Interviewer: How does the starting design sit on its target, a DUF192 domain-containing protein from a Rhodospirillaceae bacterium?

Target sequence: MVRHLLALLALAGAALWQPAQAPAQQPRPEFETGQVTIETQHGGSFTFDVELALTRGQQTYGLMFVEDMPQDAGMLFIFPQEGPRSFWMRNTLIPLDMIFIRGDGTIANVVQRAEPQTDTPRRSEGPVAAVLEVNGGLTALLGIAAGDRVILENAEEE

Starting 66-residue minibinder: MNIMTSKEKAKYVKIMKDFFKFLEEKGRITEEDKNRWLQMLNKVGTVEEADEVTEEIMEEIKEKKR

Predicted starting complex, target first:
């Protein structure tokens, strides 16, 4: 039983839905950008240009209605507190890989190829502080898995 | 009410500090803005407060683009 809905994501789909109405959707919020690098346990290093979902409104909207995303793009959701997380694909038109990231920067688990427009919850394995969404299938292709490390690169300026 | 531990807050503040350093280096914000916002984040005690302060900060950043 999911003890915490992490309603932030569940509310995204439900809060915006207006049954049987013509769908003038809420405008996409502005997102600041950054870069993340994933270092795999087997020596791989992969960098993504990400939109940062930092506010509740940004996280609620997420990648809804995105029809196409470059292979080196993604969205990084960052939460103030570690906790179990559940994500869904409501109003999400492309398949996504969901990378659940612990507070120490290591990947807890990956959900591969989440099916577009499905409400089935996809859950972190234990508490996480961030989630990275990239194009579906990419983690399998690149060998990104639990135990790999995620680094927010725009933060490490010298 | 979702209380943040000192460790959770420190991790979040570090992430936000690194993000603000990036914006400062791009000339998008000043060092004064960065320091003020970090002080605001250090005062939060709950997740709800962190979300509210973060939203205020992001609105200020958005206004500076104009």
């Amino acid at each position: 039983m999911v003890r915490h809905l992490l309603a932030l994501l569940a509310l995204a789909g439900a809060a915006l839905w207006q049954p049987a109405q013509a769908p003038a959707q809420q405008p996409r919020p502005e997102f600041e950008t950054g870069q993340v690098t994933i270092e795999t346990q087997h020596g791989g290093s992969f960098t993504f240009d990400v939109e940062l979902a930092l506010t509740r409104g940004q996280q609620t909207y997420g990648l809804m209605f995105v029809e196409d995303m470059p292979q080196d793009a993604g969205m990084l959701f960052i939460f103030p507190q570690e906790g179990p997380r559940s994500f869904w694909m409501r109003n999400t038109l492309i398949p996504l890989d969901m990378i659940f990231i612990r507070g120490d920067g290591t990947i807890a688990n990956v959900v591969q190829r989440a099916e577009p427009q499905t409400d089935t919850p996809r859950r972190s394995e234990g508490p996480v502080a961030a989630v990275l969404e990239v194009n579906g299938g990419l983690t399998a292709l690149l060998g990104i898995a639990a135990g790999d490390r995620v680094i927010l690169e725009n933060a490490e300026e010298e | 009410m979702n209380i943040m531990t000192s460790k959770e807050k420190a991790k979040y503040v570090k992430i936000m500090k690194d993000f603000f350093k990036f914006l400062e280096e791009k000339g998008r914000i000043t060092e004064e803005d960065k320091n003020r916002w970090l002080q605001m984040l250090n005062k939060v005690g709950t997740v709800e407060e962190a979300d509210e302060v973060t939203e205020e900060i992001m609105e200020e950043i958005k206004e500076k683009k104009r």

Designer: Every structure and outcome here is a computed prediction, with no assay behind it. The binder mainly uses helices 1 and 3. In helix 1, Tyr12 and Ile15 cover the target's Ile78 to Pro80, and Phe19 rests against the target's Glu32, Leu52 and Leu54. Helix 3 runs past the target's Leu54, Thr55 and Arg56, while the binder's N-terminal loop meets the target's Pro80 and Gln81.

Interviewer: What does the substitution E52D, in helix 3, do?

Designer: This candidate is expected to be a stronger binder and becomes the running best. The binder's Glu52 has no steady contact, whereas Asp52 forms a salt bridge with the target's Arg56, as the binder's Glu55 now does too. The shorter side chain probably places its negative charge better.

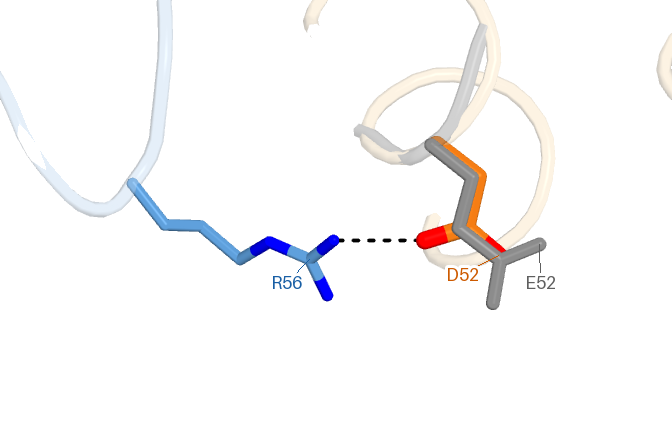
E52D beside the target's Arg56, with the old side chain gray, the new one orange and target residues blue. The close-ups each come from a single predicted structure, whose polar contacts are dashed; the text goes by what most predictions agree on, which may be fewer bonds.

Interviewer: And D52W, at the same position?

Designer: We expect a far weaker binder, so Asp52 stays. Tryptophan has no charge to pair with the target's Arg56, but the prediction settles on no reliable pose, leaving its contacts unknown.

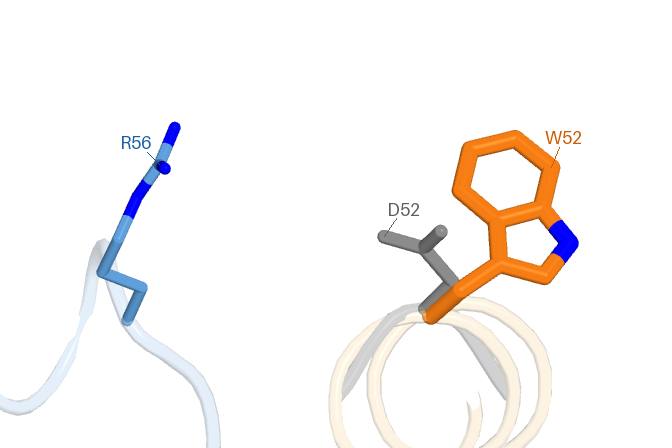
D52W with the target's Arg56.

Interviewer: What about E55D, one turn along?

Designer: It is expected to be a weaker binder and is dropped. Asp55 keeps the glutamate's contact with the target's Thr55 and salt bridge to Arg56, even adding a hydrogen bond to that arginine's backbone. The contacts don't explain the decline.

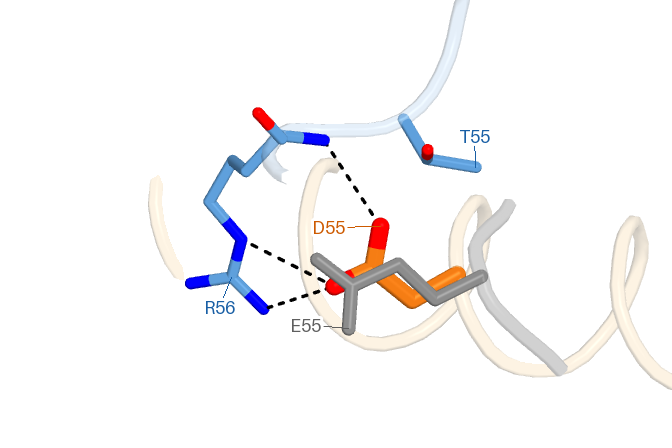
E55D with the target's Thr55 and Arg56.

Interviewer: How does K11R, in helix 1, fare?

Designer: A far stronger binder is expected, making this the running best. The binder's Lys11 only grazes the target's Gly103 and Asp104, while Arg11 lies against Glu82 and Gly103. Both are positive, so arginine's longer reach and broad, flat tip are the likely advantage.

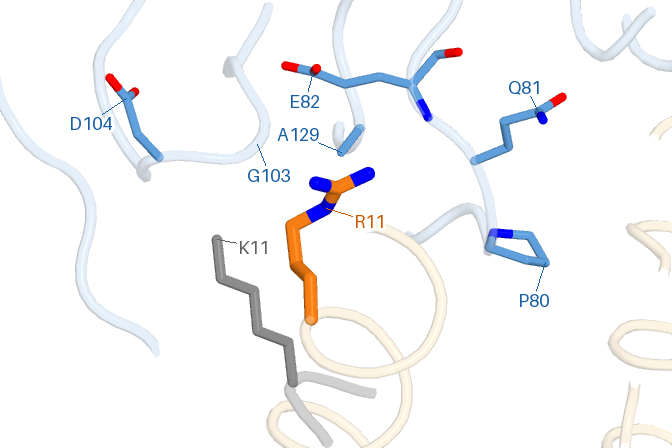
K11R among the target's Pro80, Gln81, Glu82, Gly103, Asp104 and Ala129.

Interviewer: Suppose M4L, in the N-terminal loop, comes with D51E and E55D in helix 3?

Designer: That candidate is expected to be a stronger binder, and all three substitutions carry forward. Leu4 extends methionine's contact with the target's Pro80 to Gln81. The longer Glu51 adds a salt bridge to the target's Arg56, and Asp55 engages that arginine's side chain and backbone. The binder's Arg11 also gains hydrogen bonds to the backbone of the target's Phe79 and Pro80. No single substitution can take the credit, especially as E55D alone was unfavorable.

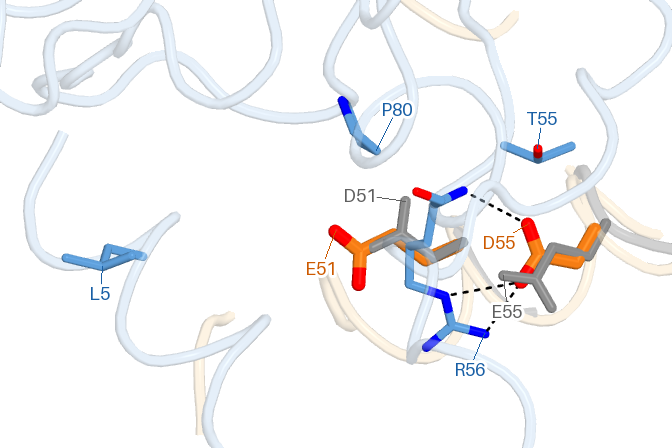
E55D and D51E with the target's Leu5, Thr55, Arg56 and Pro80.

Interviewer: What happens with R11W, L23H and T54L together?

Designer: The result is expected to be a far weaker binder and is discarded. Trp11 touches the target's Ala129 but loses arginine's backbone hydrogen bonds. His23 hydrogen-bonds to the target's Glu32, which swaps its salt bridge from the binder's Arg28 to Lys65, and the binder's Leu54 adds contact with the target's Thr55. Losing Arg11 is a plausible cause, though it isn't isolated.

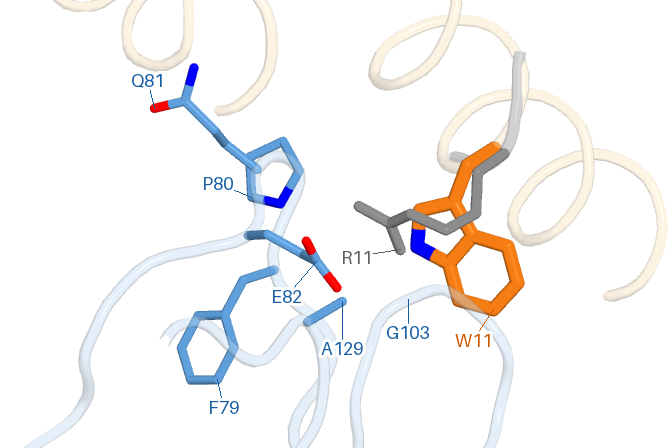
R11W among the target's Phe79 to Glu82, Gly103 and Ala129.

Interviewer: And V47A, in helix 3?

Designer: It is expected to bind about as well, so the running best stands. Alanine still touches the target's Gln81, suggesting valine's extra bulk is dispensable. Other contacts shift, including loss of the salt bridge between the binder's Glu51 and the target's Arg56.

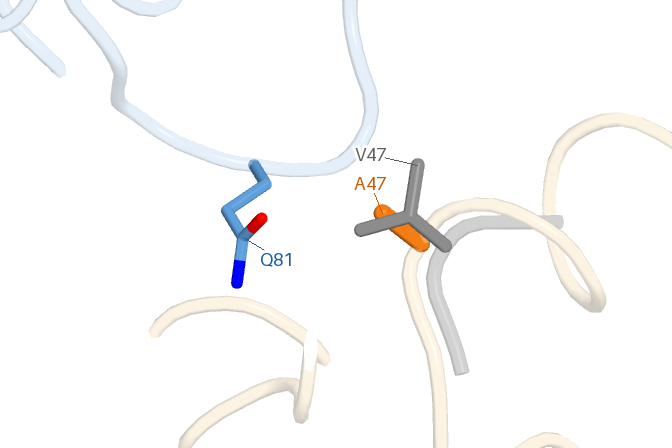
V47A with the target's Gln81.

Interviewer: What of D18N in helix 1, with E48V and E51W in helix 3?

Designer: Together they are expected to make a far weaker binder, and none is kept. Asn18 touches the target's Glu153, and Val48 has no steady partner. Trp51 spreads over the target's Thr55, Arg56, Gln59, Phe79 and Pro80 but gives up the salt bridge, while the binder's Asp55 loses its hydrogen bond to Arg56's backbone. Bulk may disturb this charged patch, though the substitutions share the blame.

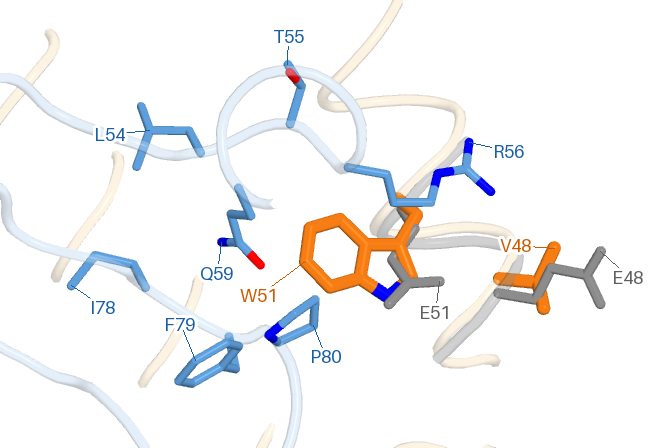
E51W and E48V with target residues including Thr55, Arg56, Gln59 and Pro80.

Interviewer: How about F19L, in helix 1?

Designer: Predicted binding is essentially unchanged, and Phe19 stays. Leucine keeps the contact with the target's Glu32 but no longer reaches Leu52 or Leu54. Apparently a smaller hydrophobic side chain suffices.

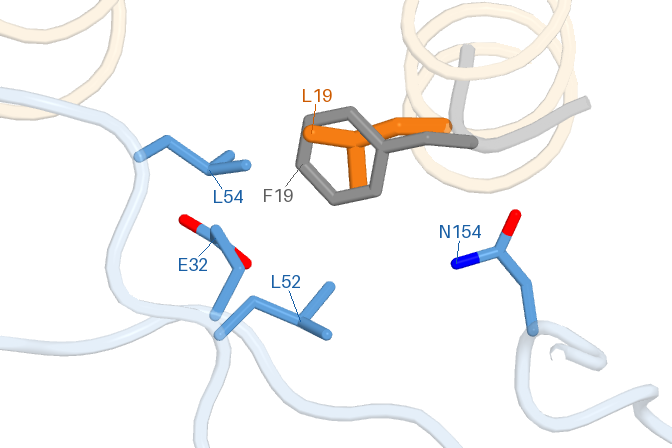
F19L with the target's Glu32, Leu52, Leu54 and Asn154.

Interviewer: And E48V on its own?

Designer: This is expected to be neither a stronger nor a weaker binder, and isn't kept. The binder's Glu48 only brushes the target's Arg56, so valine has little to lose. That points to D18N or E51W in the earlier combination.

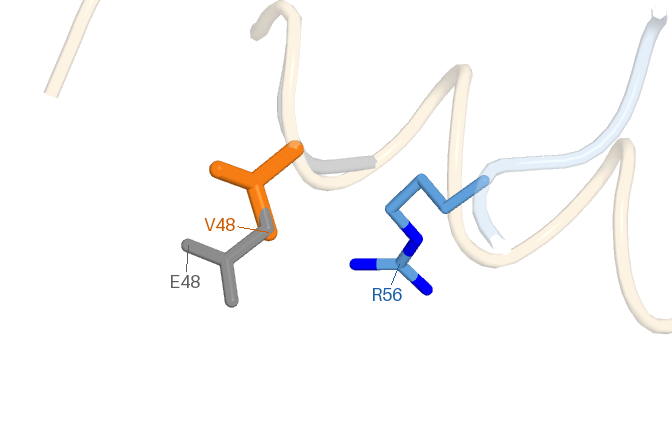
E48V with the target's Arg56.

Interviewer: What does V13I do in helix 1?

Designer: We expect a comparable binder, so Val13 remains. Neither side chain steadily contacts the target, which probably leaves the extra carbon nothing to do there.

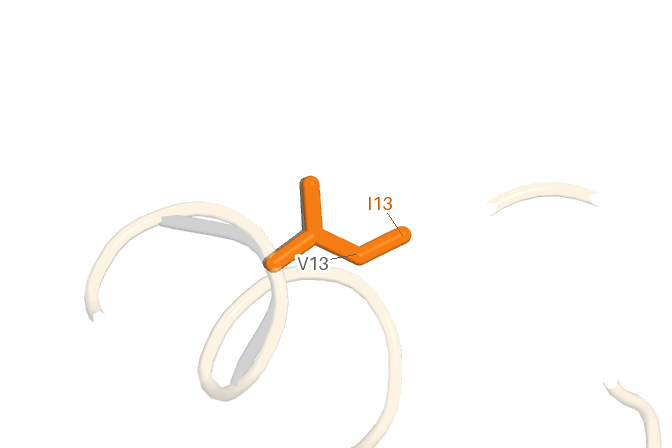
V13I, with no target residue close enough to be drawn.

Interviewer: Back in the N-terminal loop, what about L4Q?

Designer: A weaker binder is expected, and Leu4 stays. Glutamine makes a backbone hydrogen bond to the target's Gln81 but loses leucine's packing on Pro80 and Gln81. The binder's Ile3 and Glu8 lose their hydrogen bonds to Gln81, and its Arg11 loses the one to the target's Phe79. A hydrophobic side chain seems to steady this whole corner.

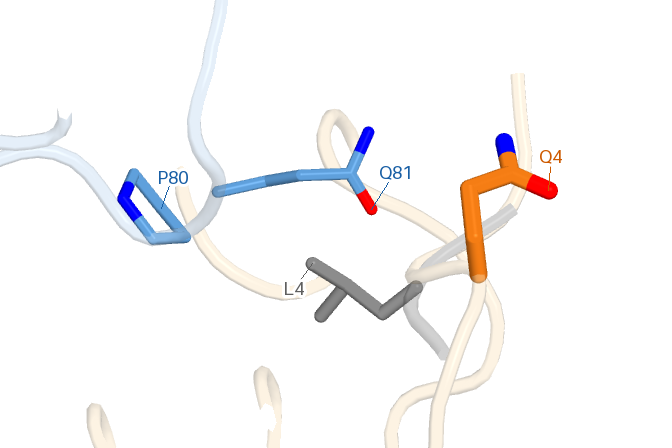
L4Q with the target's Pro80 and Gln81.

Interviewer: And N2D, F22A and A50P together?

Designer: This candidate is expected to be a far weaker binder and is set aside. Asp2 loses a glancing contact with the target's Gln81, and Ala22 loses the ring's packing on the target's Ala155. Pro50 still touches the target's Pro80, but proline lacks a backbone NH and may distort helix 3. Their separate effects are unknown.

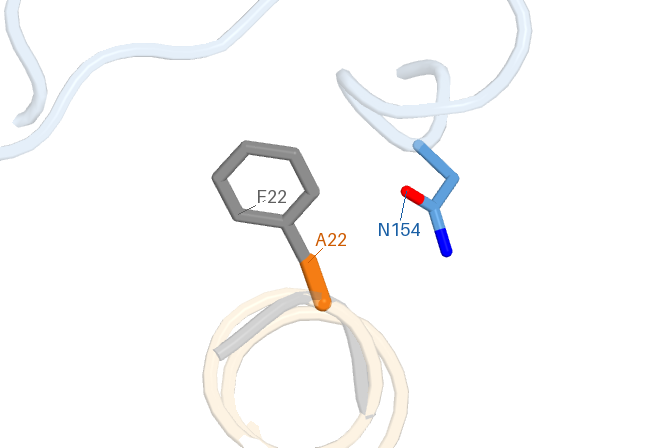
F22A with the target's Asn154, the old binder laid onto the new pose.

Interviewer: What about K62R, late in helix 3?

Designer: It is expected to be an equally good binder, so Lys62 remains. Arginine rests against the target's Glu30, which lysine only skims, but forms no salt bridge.

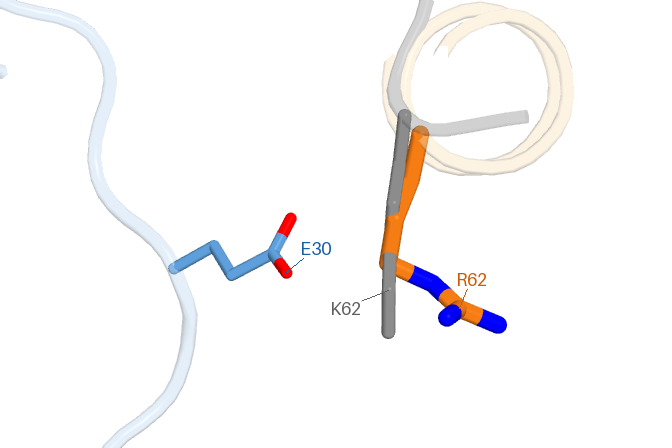
K62R with the target's Glu30.

Interviewer: How do R11K, F22E and V47I fare together?

Designer: The expectation is a far weaker binder, so the running best holds. Lys11 loses the hydrogen bonds to the target's Phe79 and Pro80 backbone. Glu22 touches the target's Asn154 instead of Ala155, and Ile47 still meets Gln81. Undoing K11R is the leading suspect given its earlier effect, though the others may contribute.

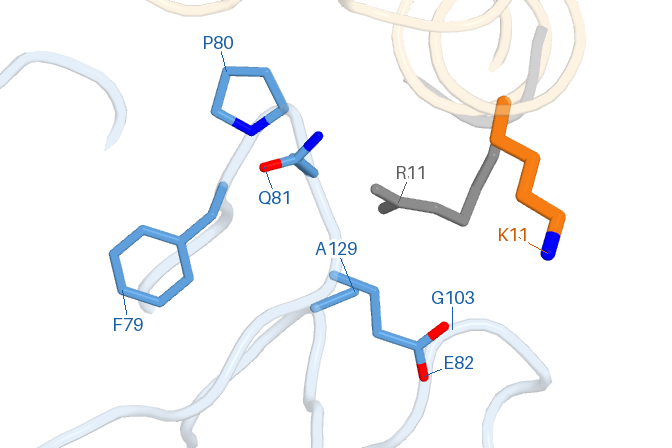
R11K among the target's Phe79 to Glu82, Gly103 and Ala129.

Interviewer: And K62Q?

Designer: No real change in binding is expected, and it isn't adopted. Neutral glutamine also rests on the target's Glu30, so positive charge appears unnecessary here.

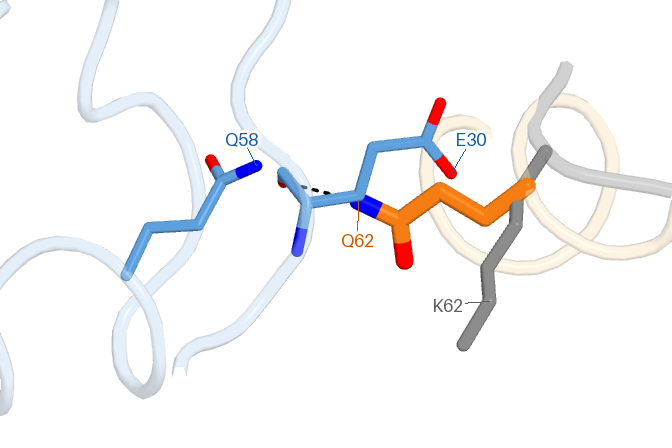
K62Q with the target's Glu30 and Gln58.

Interviewer: What does A50S do in helix 3?

Designer: The candidate is expected to be a similar binder, and Ala50 stays. Serine is small enough to sit against the target's Pro80 too. A new salt bridge between the binder's Lys21 and the target's Glu156 brings no evident benefit.

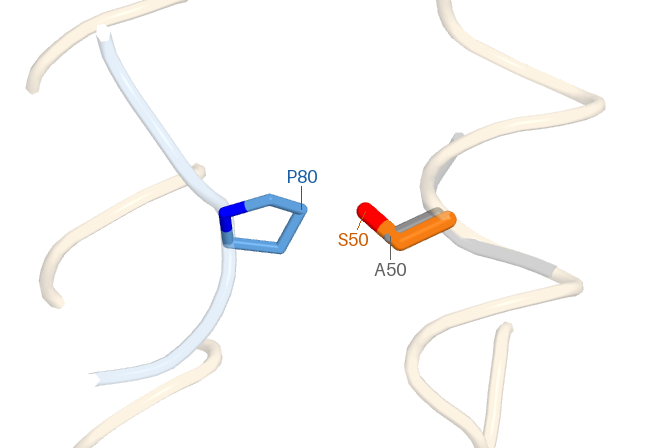
A50S with the target's Pro80.

Interviewer: And M16E, in helix 1?

Designer: It is expected to be a far weaker binder and is rejected. Both side chains hardly reach the target's Leu54, so direct contacts don't explain this. A charge may disrupt hydrophobic packing within the binder.

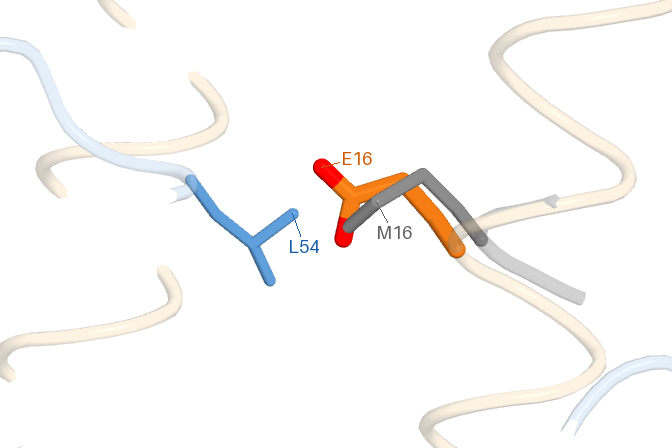
M16E with the target's Leu54.

Interviewer: Which design is best overall?

Designer: The one carrying M4L, K11R, D51E, E52D and E55D. It has a confidently predicted interface and is expected to be a far stronger binder than the start.

Its sequence: MNILTSKEKARYVKIMKDFFKFLEEKGRITEEDKNRWLQMLNKVGTVEEAEDVTDEIMEEIKEKKR

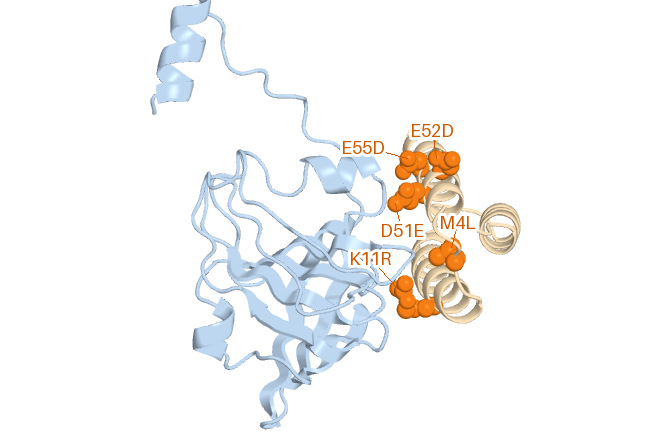
The final complex, with the target pale blue, the binder pale orange and side chains that differ from the start as orange spheres.

Interviewer: So what does this target want from a binder?

Designer: The predictions favor arginine at binder position 11, reaching the backbone of the target's Phe79 and Pro80, and acidic side chains at 51, 52 and 55 around the target's Arg56. Aspartate is preferred at 52, while at 55 it helps only as part of a combination, if at all. They also favor a hydrophobic residue at 4, against the target's Pro80 and Gln81. The binder's Tyr12 and Ile15 cover the target's Ile78 throughout, though neither is varied. Binder positions 13, 19, 47, 48, 50 and 62 tolerate the single substitutions tried.

The predictions argue against tryptophan at 52, glutamine at 4 and glutamate at 16. With less certainty, since the evidence comes from combinations, they also disfavor tryptophan at 11 or 51, proline at 50 and removing the ring at 22.